The binder, an antibody Fv, covered a largely acidic surface of a DUF3630 family protein from Aeromonas, where strands and loops lay between helices and exposed a few hydrophobic side chains. All structures and binding outcomes were computed, and none was measured in the laboratory.

Target sequence: MDEASGTLLLAHHNLDWDNFPALAAGLLDEWELELLLQDSGADRHSWQLGFEGTRIWLHFEHYSGCWLSADDEEGRATLRWLSQRYKD

Starting Fv: VH: EVQLVESGGGLVQPGGSLRLSCAASGFTISDRSIHWVRQAPGKGLEWVGWIFLIVGGTDYADSVKGRFTISADTSKNTAYLQMNSLRAEDTAVYYCARVARNAAYWGQGTLVTVSS VL: DIQMTQSPSSLSASVGDRVTITCRASQDIDVMLAWYQQKPGKAPKLLIYSASNLGSGVPSRFSGSGSGTDFTLTISSLQPEDFATYYCQQRESTPWTFGQGTKVEIK

The predicted pose of the binder on its target:
Amino acid sequence: MDEASGTLLLAHHNLDWDNFPALAAGLLDEWELELLLQDSGADRHSWQLGFEGTRIWLHFEHYSGCWLSADDEEGRATLRWLSQRYKD
Amino acid sequence: EVQLVESGGGLVQPGGSLRLSCAASGFTISDRSIHWVRQAPGKGLEWVGWIFLIVGGTDYADSVKGRFTISADTSKNTAYLQMNSLRAEDTAVYYCARVARNAAYWGQGTLVTVSS
Amino acid sequence: DIQMTQSPSSLSASVGDRVTITCRASQDIDVMLAWYQQKPGKAPKLLIYSASNLGSGVPSRFSGSGSGTDFTLTISSLQPEDFATYYCQQRESTPWTFGQGTKVEIK
Repeated sequence: MDEASGTLLLAHHNLDWDNFPALAAGLLDEWELELLLQDSGADRHSWQLGFEGTRIWLHFEHYSGCWLSADDEEGRATLRWLSQRYKD
Repeated sequence: EVQLVESGGGLVQPGGSLRLSCAASGFTISDRSIHWVRQAPGKGLEWVGWIFLIVGGTDYADSVKGRFTISADTSKNTAYLQMNSLRAEDTAVYYCARVARNAAYWGQGTLVTVSS
Repeated sequence: DIQMTQSPSSLSASVGDRVTITCRASQDIDVMLAWYQQKPGKAPKLLIYSASNLGSGVPSRFSGSGSGTDFTLTISSLQPEDFATYYCQQRESTPWTFGQGTKVEIK
């Protein structure tokens, strides 16, 4: 996890706009995350996820790839914990 | 298997104190939120408070703020509800619960009766 | 605090009926709403999370809908085992307040 930006990069082979929902669904199941919001554009997905009442974001952009982020301290604490628990 | 077992309920006089325990198994309380919910006889559910160690926080319903404290002992995998300055309206069955994504796990409840 | 108001407070229905219970939040809670079933002498059981998703092991006759402030629990064909009290709970912010409950009685 990049602590300066509060982001967690996700690596996935052959990820694209069309297959992102399947990857995201798998992540939600494995990490016990709730889907709260889905927003998609031509080259991007932005999903708001819940964990035990805290909120984080799952993003996809064609050139940037796939990552998680958080807007508040509770979300950042959640991401830090998730990154430690699910270290590849 | 996820299980929660409450204990420590009983009869107490107004103004008294009581500590409830919530022993957890099948998960680690340092990794999950624990909620306390109560139900007065013949009444609805009332959220009492929670502890979520990952974010370092507790919060309480206004009806119990300043009188109740939630804590945890991670070495015993047990959460506690310390109830002080008890009132007749605190009479209820007290449940602890773990609220997961697609499931909620509740204990059996423990009765607290506040009566002179 | 976010207040949750359920309607109706009680209802009677026959086996096979479609039953609808509503819940209104005092402010926008997005989809952060759960529905619970409670039978006498038992702890509550989760039916619906995030407004519309079935809880683990919940029969498909239960469904939830809504977002923002207005939410609905529907039982498509009432069964004898559905005699219970139903509660909504908001999970947007603490305190995670419950509605006052709806008692469903089978005629």

Heavy and light chain residues carry the prefixes H: and L:, target residues carry none, and numbering is sequential along each chain. Each variant was compared with the baseline, the best design up to that point.

With H:F52Y/L:D30A/L:E92I, the complex was predicted to form less readily. H:F52 in CDR-H2 had packed against F51, E52 and T54, while L:D30 and L:E92 had formed salt bridges with R55. The variant could not be placed reliably, but removing both carboxylates may have left R55 without a charge partner.

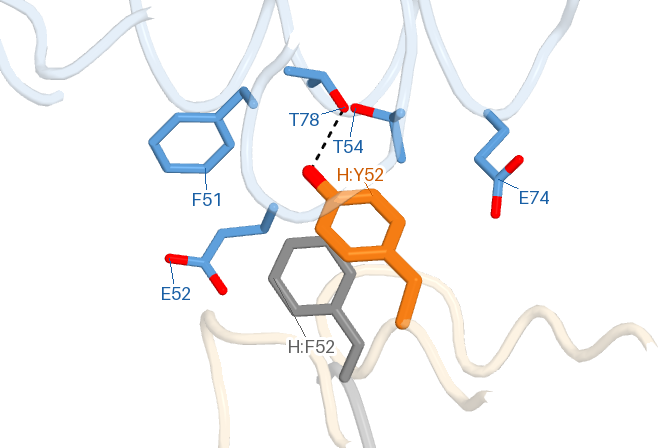
H:F52Y near F51, E52 and T54, with the old side chain in gray, the new one in orange and target residues in blue. Dashes in these pictures mark polar contacts in a single prediction; some don't hold up in repeat predictions, and the text doesn't count them.

H:V55A/H:R98K/L:S50R appeared to leave predicted affinity far lower. In the baseline, H:V55 rested on E74, H:R98 paired with E32, and L:S50 hydrogen-bonded to E34. The arginine and lysine suited acidic partners in charge, though perhaps not in reach or bulk; the binding geometry was too uncertain to tell.

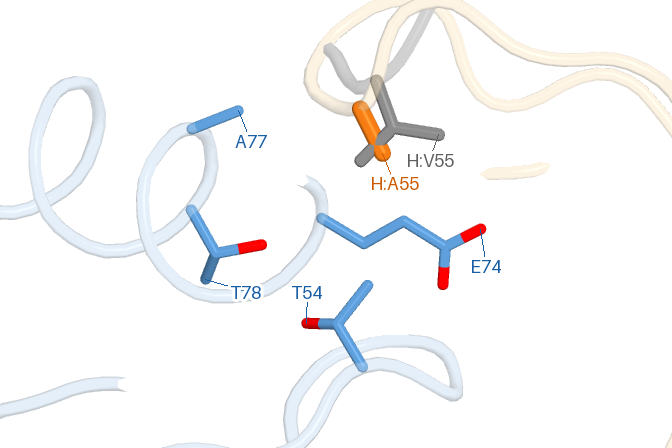
H:V55A beside T54, E74, A77 and T78.

For H:R32L/H:V55A/L:E92L, the computed verdict was severe impairment. H:R32 in CDR-H1 had bridged to E32 and E52, and L:E92 to R55. No dependable arrangement emerged, but leucine could have preserved neither pairing, and alanine offered E74 less surface.

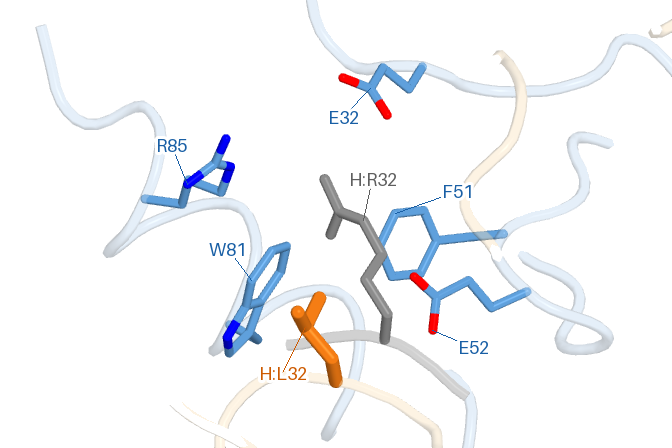
H:R32L with E32, F51, E52 and W81.

In the case of H:R32Y/L:M32L, modelled binding suffered greatly. Tyrosine removed the positive charge facing E32 and E52, and branched leucine replaced the flexible methionine lying against L36. With the orientation unresolved, the lost charge was only a plausible cause.

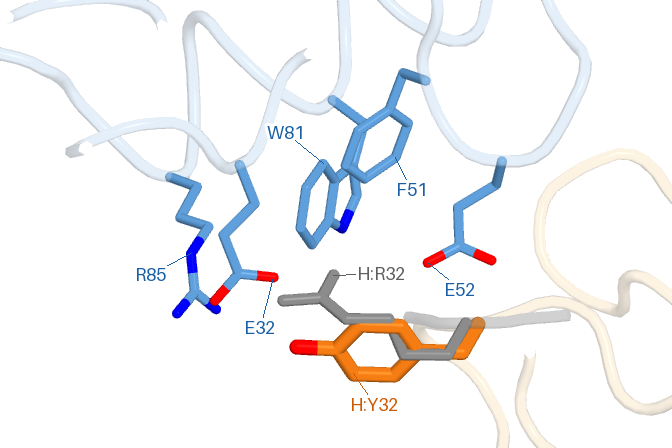
H:R32Y, superposed on the baseline complex, near E32, F51 and E52.

The H:R32W/H:I54V/H:R101P variant was expected to form the complex far less readily. H:R101 in CDR-H3 had paired with D29, hydrogen-bonded to the L28 and L33 backbone, and packed on L33 and E34. Proline could not supply those polar interactions, and the other mutations removed the H:R32 charge and shortened the side chain contacting F51 and W81. The new contacts could not be established.

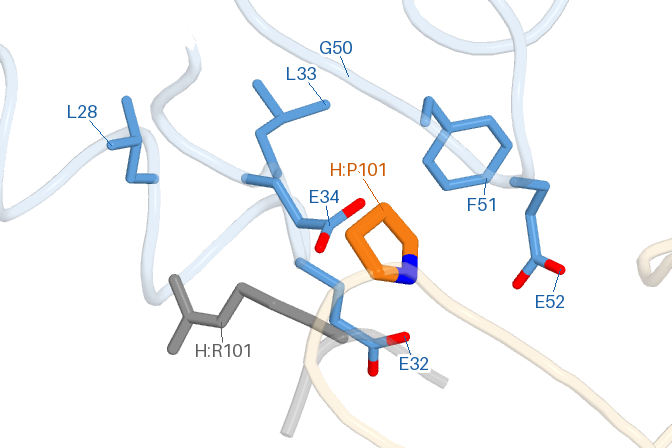
H:R101P, superposed on the baseline complex, near L28, E32, L33 and E34.

H:D31S/H:I54M/L:Y49W seemed to lower computed affinity sharply. H:D31 had lain against W81, H:I54 against F51 and W81, and framework residue L:Y49 had only grazed E34. Methionine kept the hydrophobic character of H:I54, so shape may have mattered, although no trustworthy placement supported this.

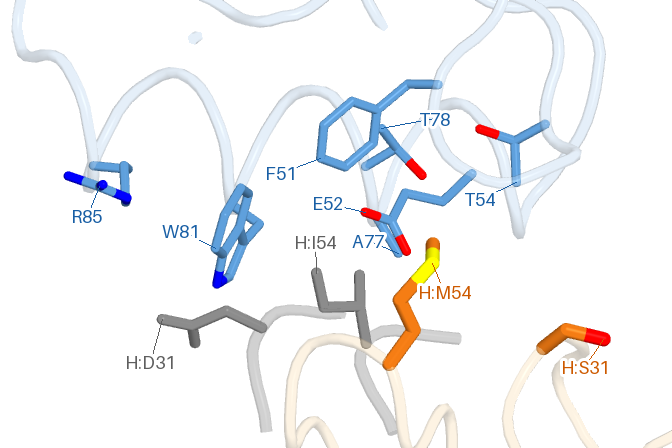
H:I54M and H:D31S around F51, T78 and W81.

When H:I54T/H:R101S was introduced, the prediction was a large impairment. Threonine put a hydroxyl at the aromatic F51/W81 patch, and serine lacked the length and charge with which arginine had engaged D29 and the nearby backbone. Either could have contributed, and the docking remained indeterminate.

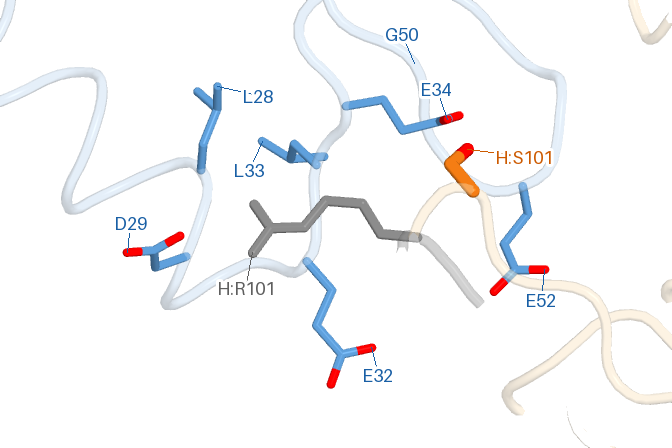
H:R101S, superposed on the baseline complex, near L28, D29, L33 and E34.

As for H:D31R/L:W96R, predicted binding fell steeply. The original residues had packed on W81 and G53, respectively. The variant had no well-defined position, but adding positive charge was evidently not sufficient on this acidic surface.

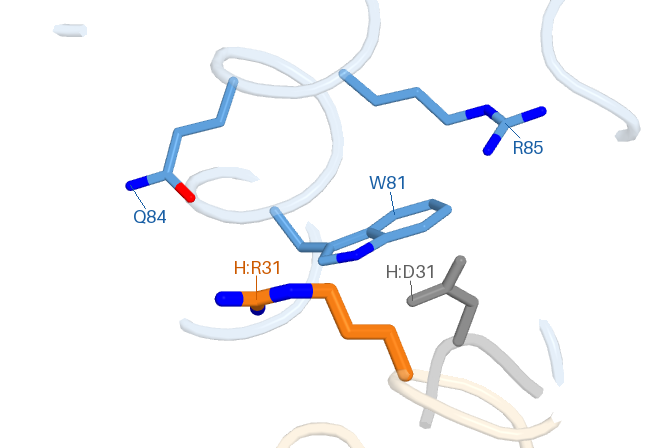
H:D31R, superposed on the baseline complex, near W81, Q84 and R85.

With H:R32S/L:D30Y, the modelled complex formed much less readily. Neutral side chains replaced both the arginine facing E32 and E52 and an aspartate facing R55. The loss of these salt bridges was a likely explanation, though no reliable structure was obtained.

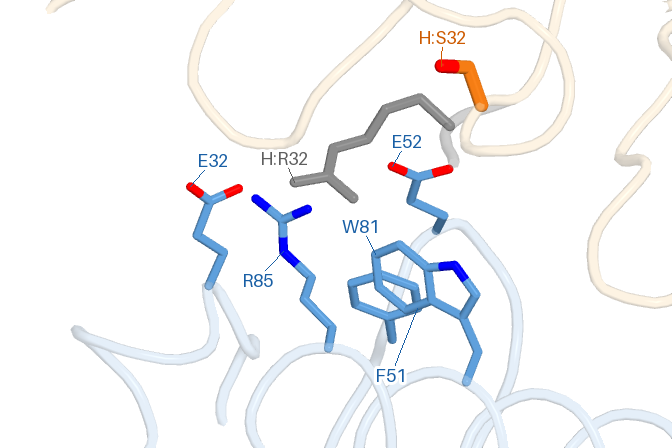
H:R32S with E32, F51, E52 and W81.

L:D30T/L:E92D appeared to leave predicted affinity higher. L:T30 gave up its salt bridge and only brushed R55, whereas the shorter L:D92 in CDR-L3 retained its own, and L:W96 gained packing on E52. A carboxylate at L:30 was therefore apparently dispensable while L:92 stayed acidic. Both mutations entered the baseline.

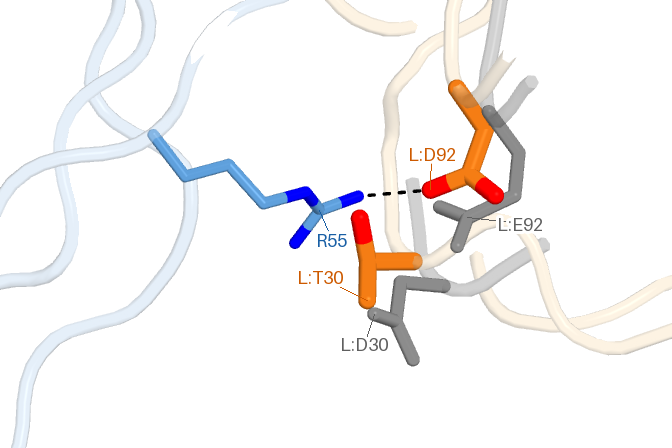
L:E92D and L:D30T beside R55.

The computed verdict on H:N102G/L:D92E was impairment. H:102 made no persistent target contact before or after. The restored glutamate kept the R55 salt bridge and added a backbone hydrogen bond, and L:Y49 gained packing on E34, but L:W96 lost its contact with E52. These contacts did not clearly explain the decline; greater CDR-H3 flexibility from glycine was another possibility.

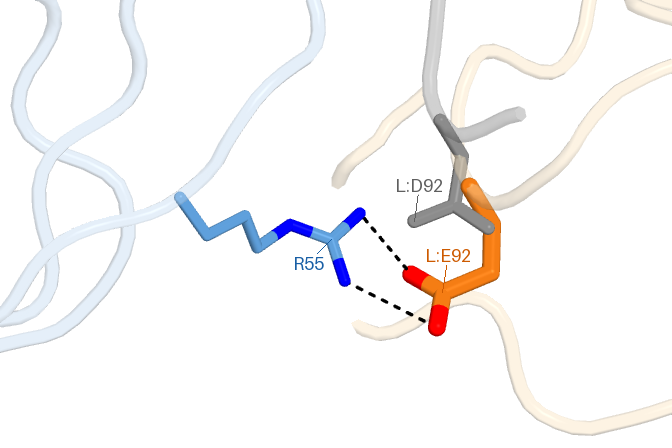
L:D92E beside R55.

In the case of H:S33E/H:F52Y, modelled binding suffered heavily. H:S33 had hydrogen-bonded to E52 through both backbone and side chain, so a glutamate there probably met like-charge repulsion. The tyrosine also added a hydroxyl near F51 and T54. An unsettled geometry left the effects unseparated.

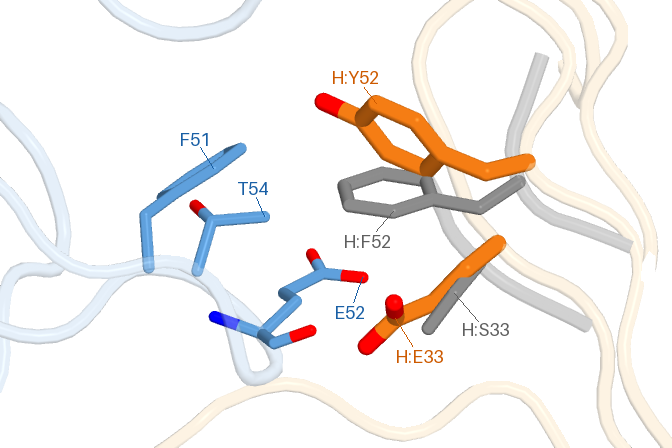
H:F52Y and H:S33E, superposed on the baseline complex, near F51, E52 and T54.

H:R32P/H:R101Y/L:R91Y was predicted to make complex formation far less favorable. It removed the arginines paired with E32, E52 and D29, along with one at the fringe of E34 and G53. No credible placement was found, consistent with a need for cationic partners along this acidic stretch.

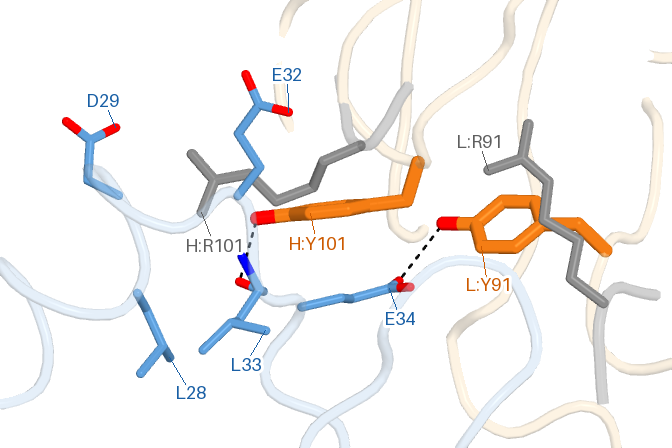
H:R101Y and L:R91Y near D29, E32, L33 and E34.

H:D31N/H:V99T/L:W96N seemed to leave computed affinity lower. H:D31 had packed on W81, H:V99 had marginally contacted E52, and L:W96 had covered E52 and G53. Asparagine may have been too short to reach that turn from L:96, but the variant's contacts were undetermined.

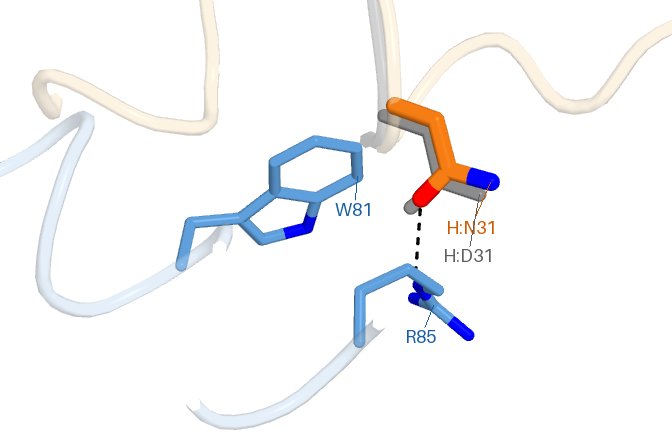
H:D31N near W81 and R85.

When H:S33G/L:R91Q/L:W96K was introduced, the prediction was improvement. H:G33 kept the backbone hydrogen bond to E52 while losing the side-chain one, and L:Q91 remained peripheral to E34 and G53. L:K96 exchanged tryptophan's packing for a hydrogen bond to the E52 backbone. H:W50 gained packing on E52 and H:R32 on F51, while the L:S50 bond to E34 disappeared. Glycine may have made room around E52, and lysine may have fitted where the earlier arginine did not, although neither was tested alone. All three mutations were carried forward.

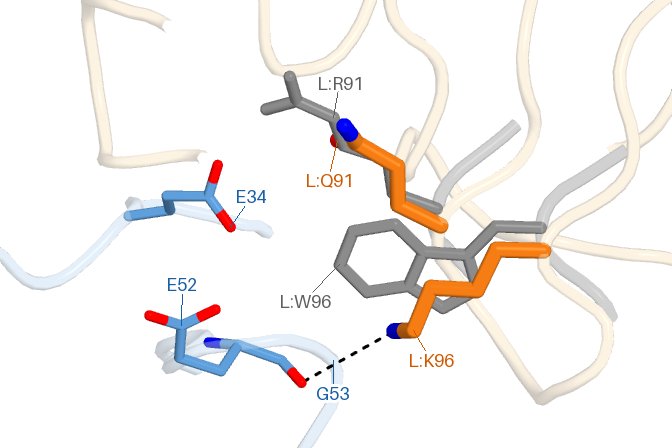
L:W96K and L:R91Q with E34, E52 and G53.

As for H:R32Q/L:I29Y/L:K96L, predicted binding dropped markedly. Glutamine could not retain the salt bridge to E32, leucine could not donate lysine's hydrogen bond to E52, and tyrosine enlarged a residue at the edge of R55. The complex was poorly defined, so the cause remained uncertain.

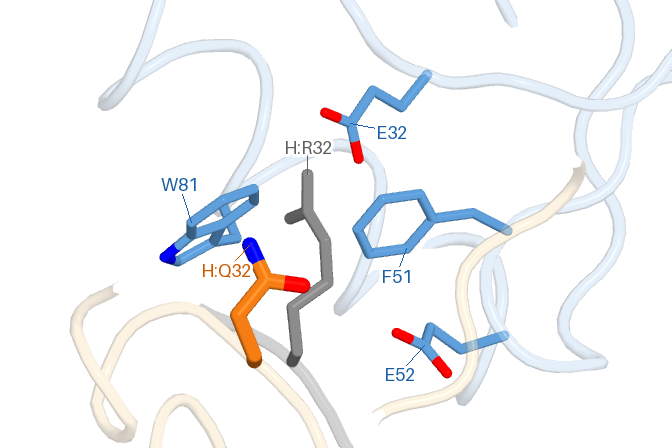
H:R32Q, superposed on the baseline complex, near E32, F51 and E52.

With H:T28S/H:A100H/L:M32E, the complex was expected to form more readily. H:28 stayed out of regular contact. Unlike the alanine, H:H100 reached the target, packing on F51 and E52 and hydrogen-bonding to E52 and the E32 backbone. L:M32 had packed on L36, G53 and R55; L:E32 kept the L36 contact and formed a salt bridge with R55, despite lying near the like-charged E34.

The L:S50 bond to E34 returned, while H:R32 packing on F51, the H:R98 salt bridge to E32 and a hydrogen bond from L:T30 to R55 were lost. The new histidine and glutamate contacts presumably outweighed these losses, and the variant became the baseline.

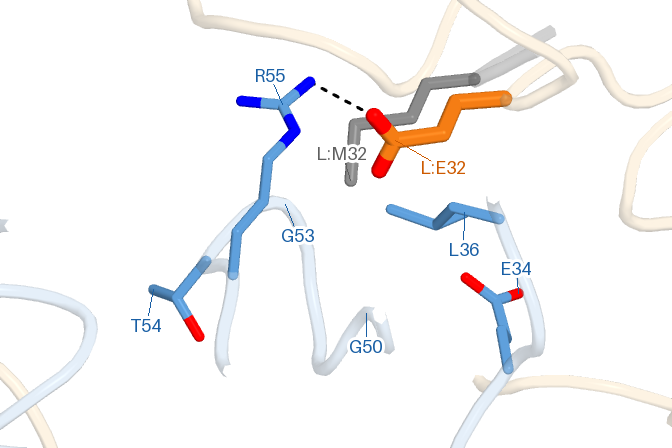
L:M32E with E34, L36, G53 and R55.

H:I54T/L:Q91N appeared to leave predicted affinity far lower. H:T54 still packed on W81 but no longer on F51, and L:N91 lost its faint contact with E34 while staying near G53. H:R32 gained packing on E52, but L:K96 lost its backbone hydrogen bond there. Poorer coverage of the aromatic patch would fit the earlier variants at H:54, though the light chain mutation may have shared responsibility.

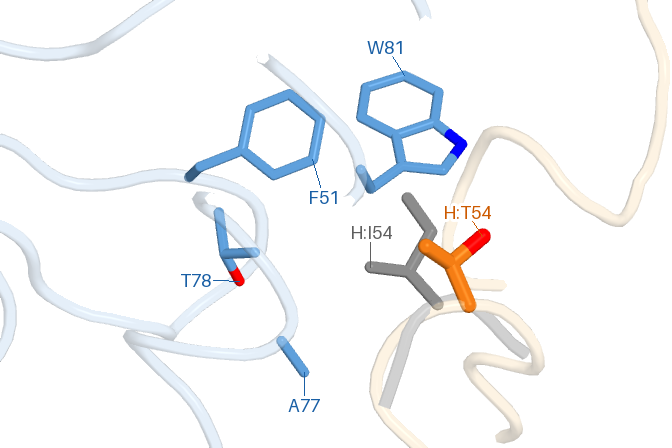
H:I54T near F51, A77, T78 and W81.

The best design overall combined H:T28S/H:S33G/H:A100H with L:D30T/L:M32E/L:R91Q/L:E92D/L:W96K. Its predicted binding was far better than that of the starting Fv, and its interface was modelled with confidence.

Final Fv: VH: EVQLVESGGGLVQPGGSLRLSCAASGFSISDRGIHWVRQAPGKGLEWVGWIFLIVGGTDYADSVKGRFTISADTSKNTAYLQMNSLRAEDTAVYYCARVHRNAAYWGQGTLVTVSS VL: DIQMTQSPSSLSASVGDRVTITCRASQDITVELAWYQQKPGKAPKLLIYSASNLGSGVPSRFSGSGSGTDFTLTISSLQPEDFATYYCQQQDSTPKTFGQGTKVEIK

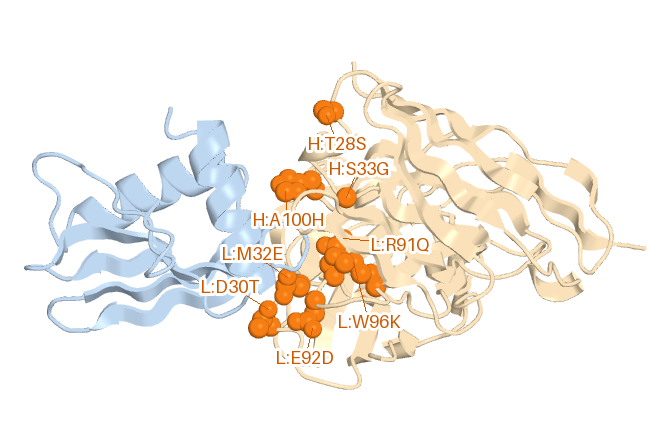
The whole final complex, with the target in pale blue, the binder in pale orange and side chains that differ from the start as orange spheres.

Because mutations were always combined, the preferences at single positions remained inferences. The predictions favored arginine at H:32 and H:101, facing E32 and D29, and isoleucine at H:54 across F51 and W81, flanked by H:D31, H:F52 and H:V55. Around E52 they favored glycine at H:33 and hydrogen-bond donors that could reach the target, namely histidine at H:100 and lysine at L:96. R55 was best served by carboxylates at L:32 and L:92, with L:V31 and L:E32 covering L36 and L:S50 bonding to E34. They disfavored replacing either key arginine with a neutral residue, shortening or reshaping H:I54, placing an acid at H:33 beside E52, and leaving R55 without an acidic partner.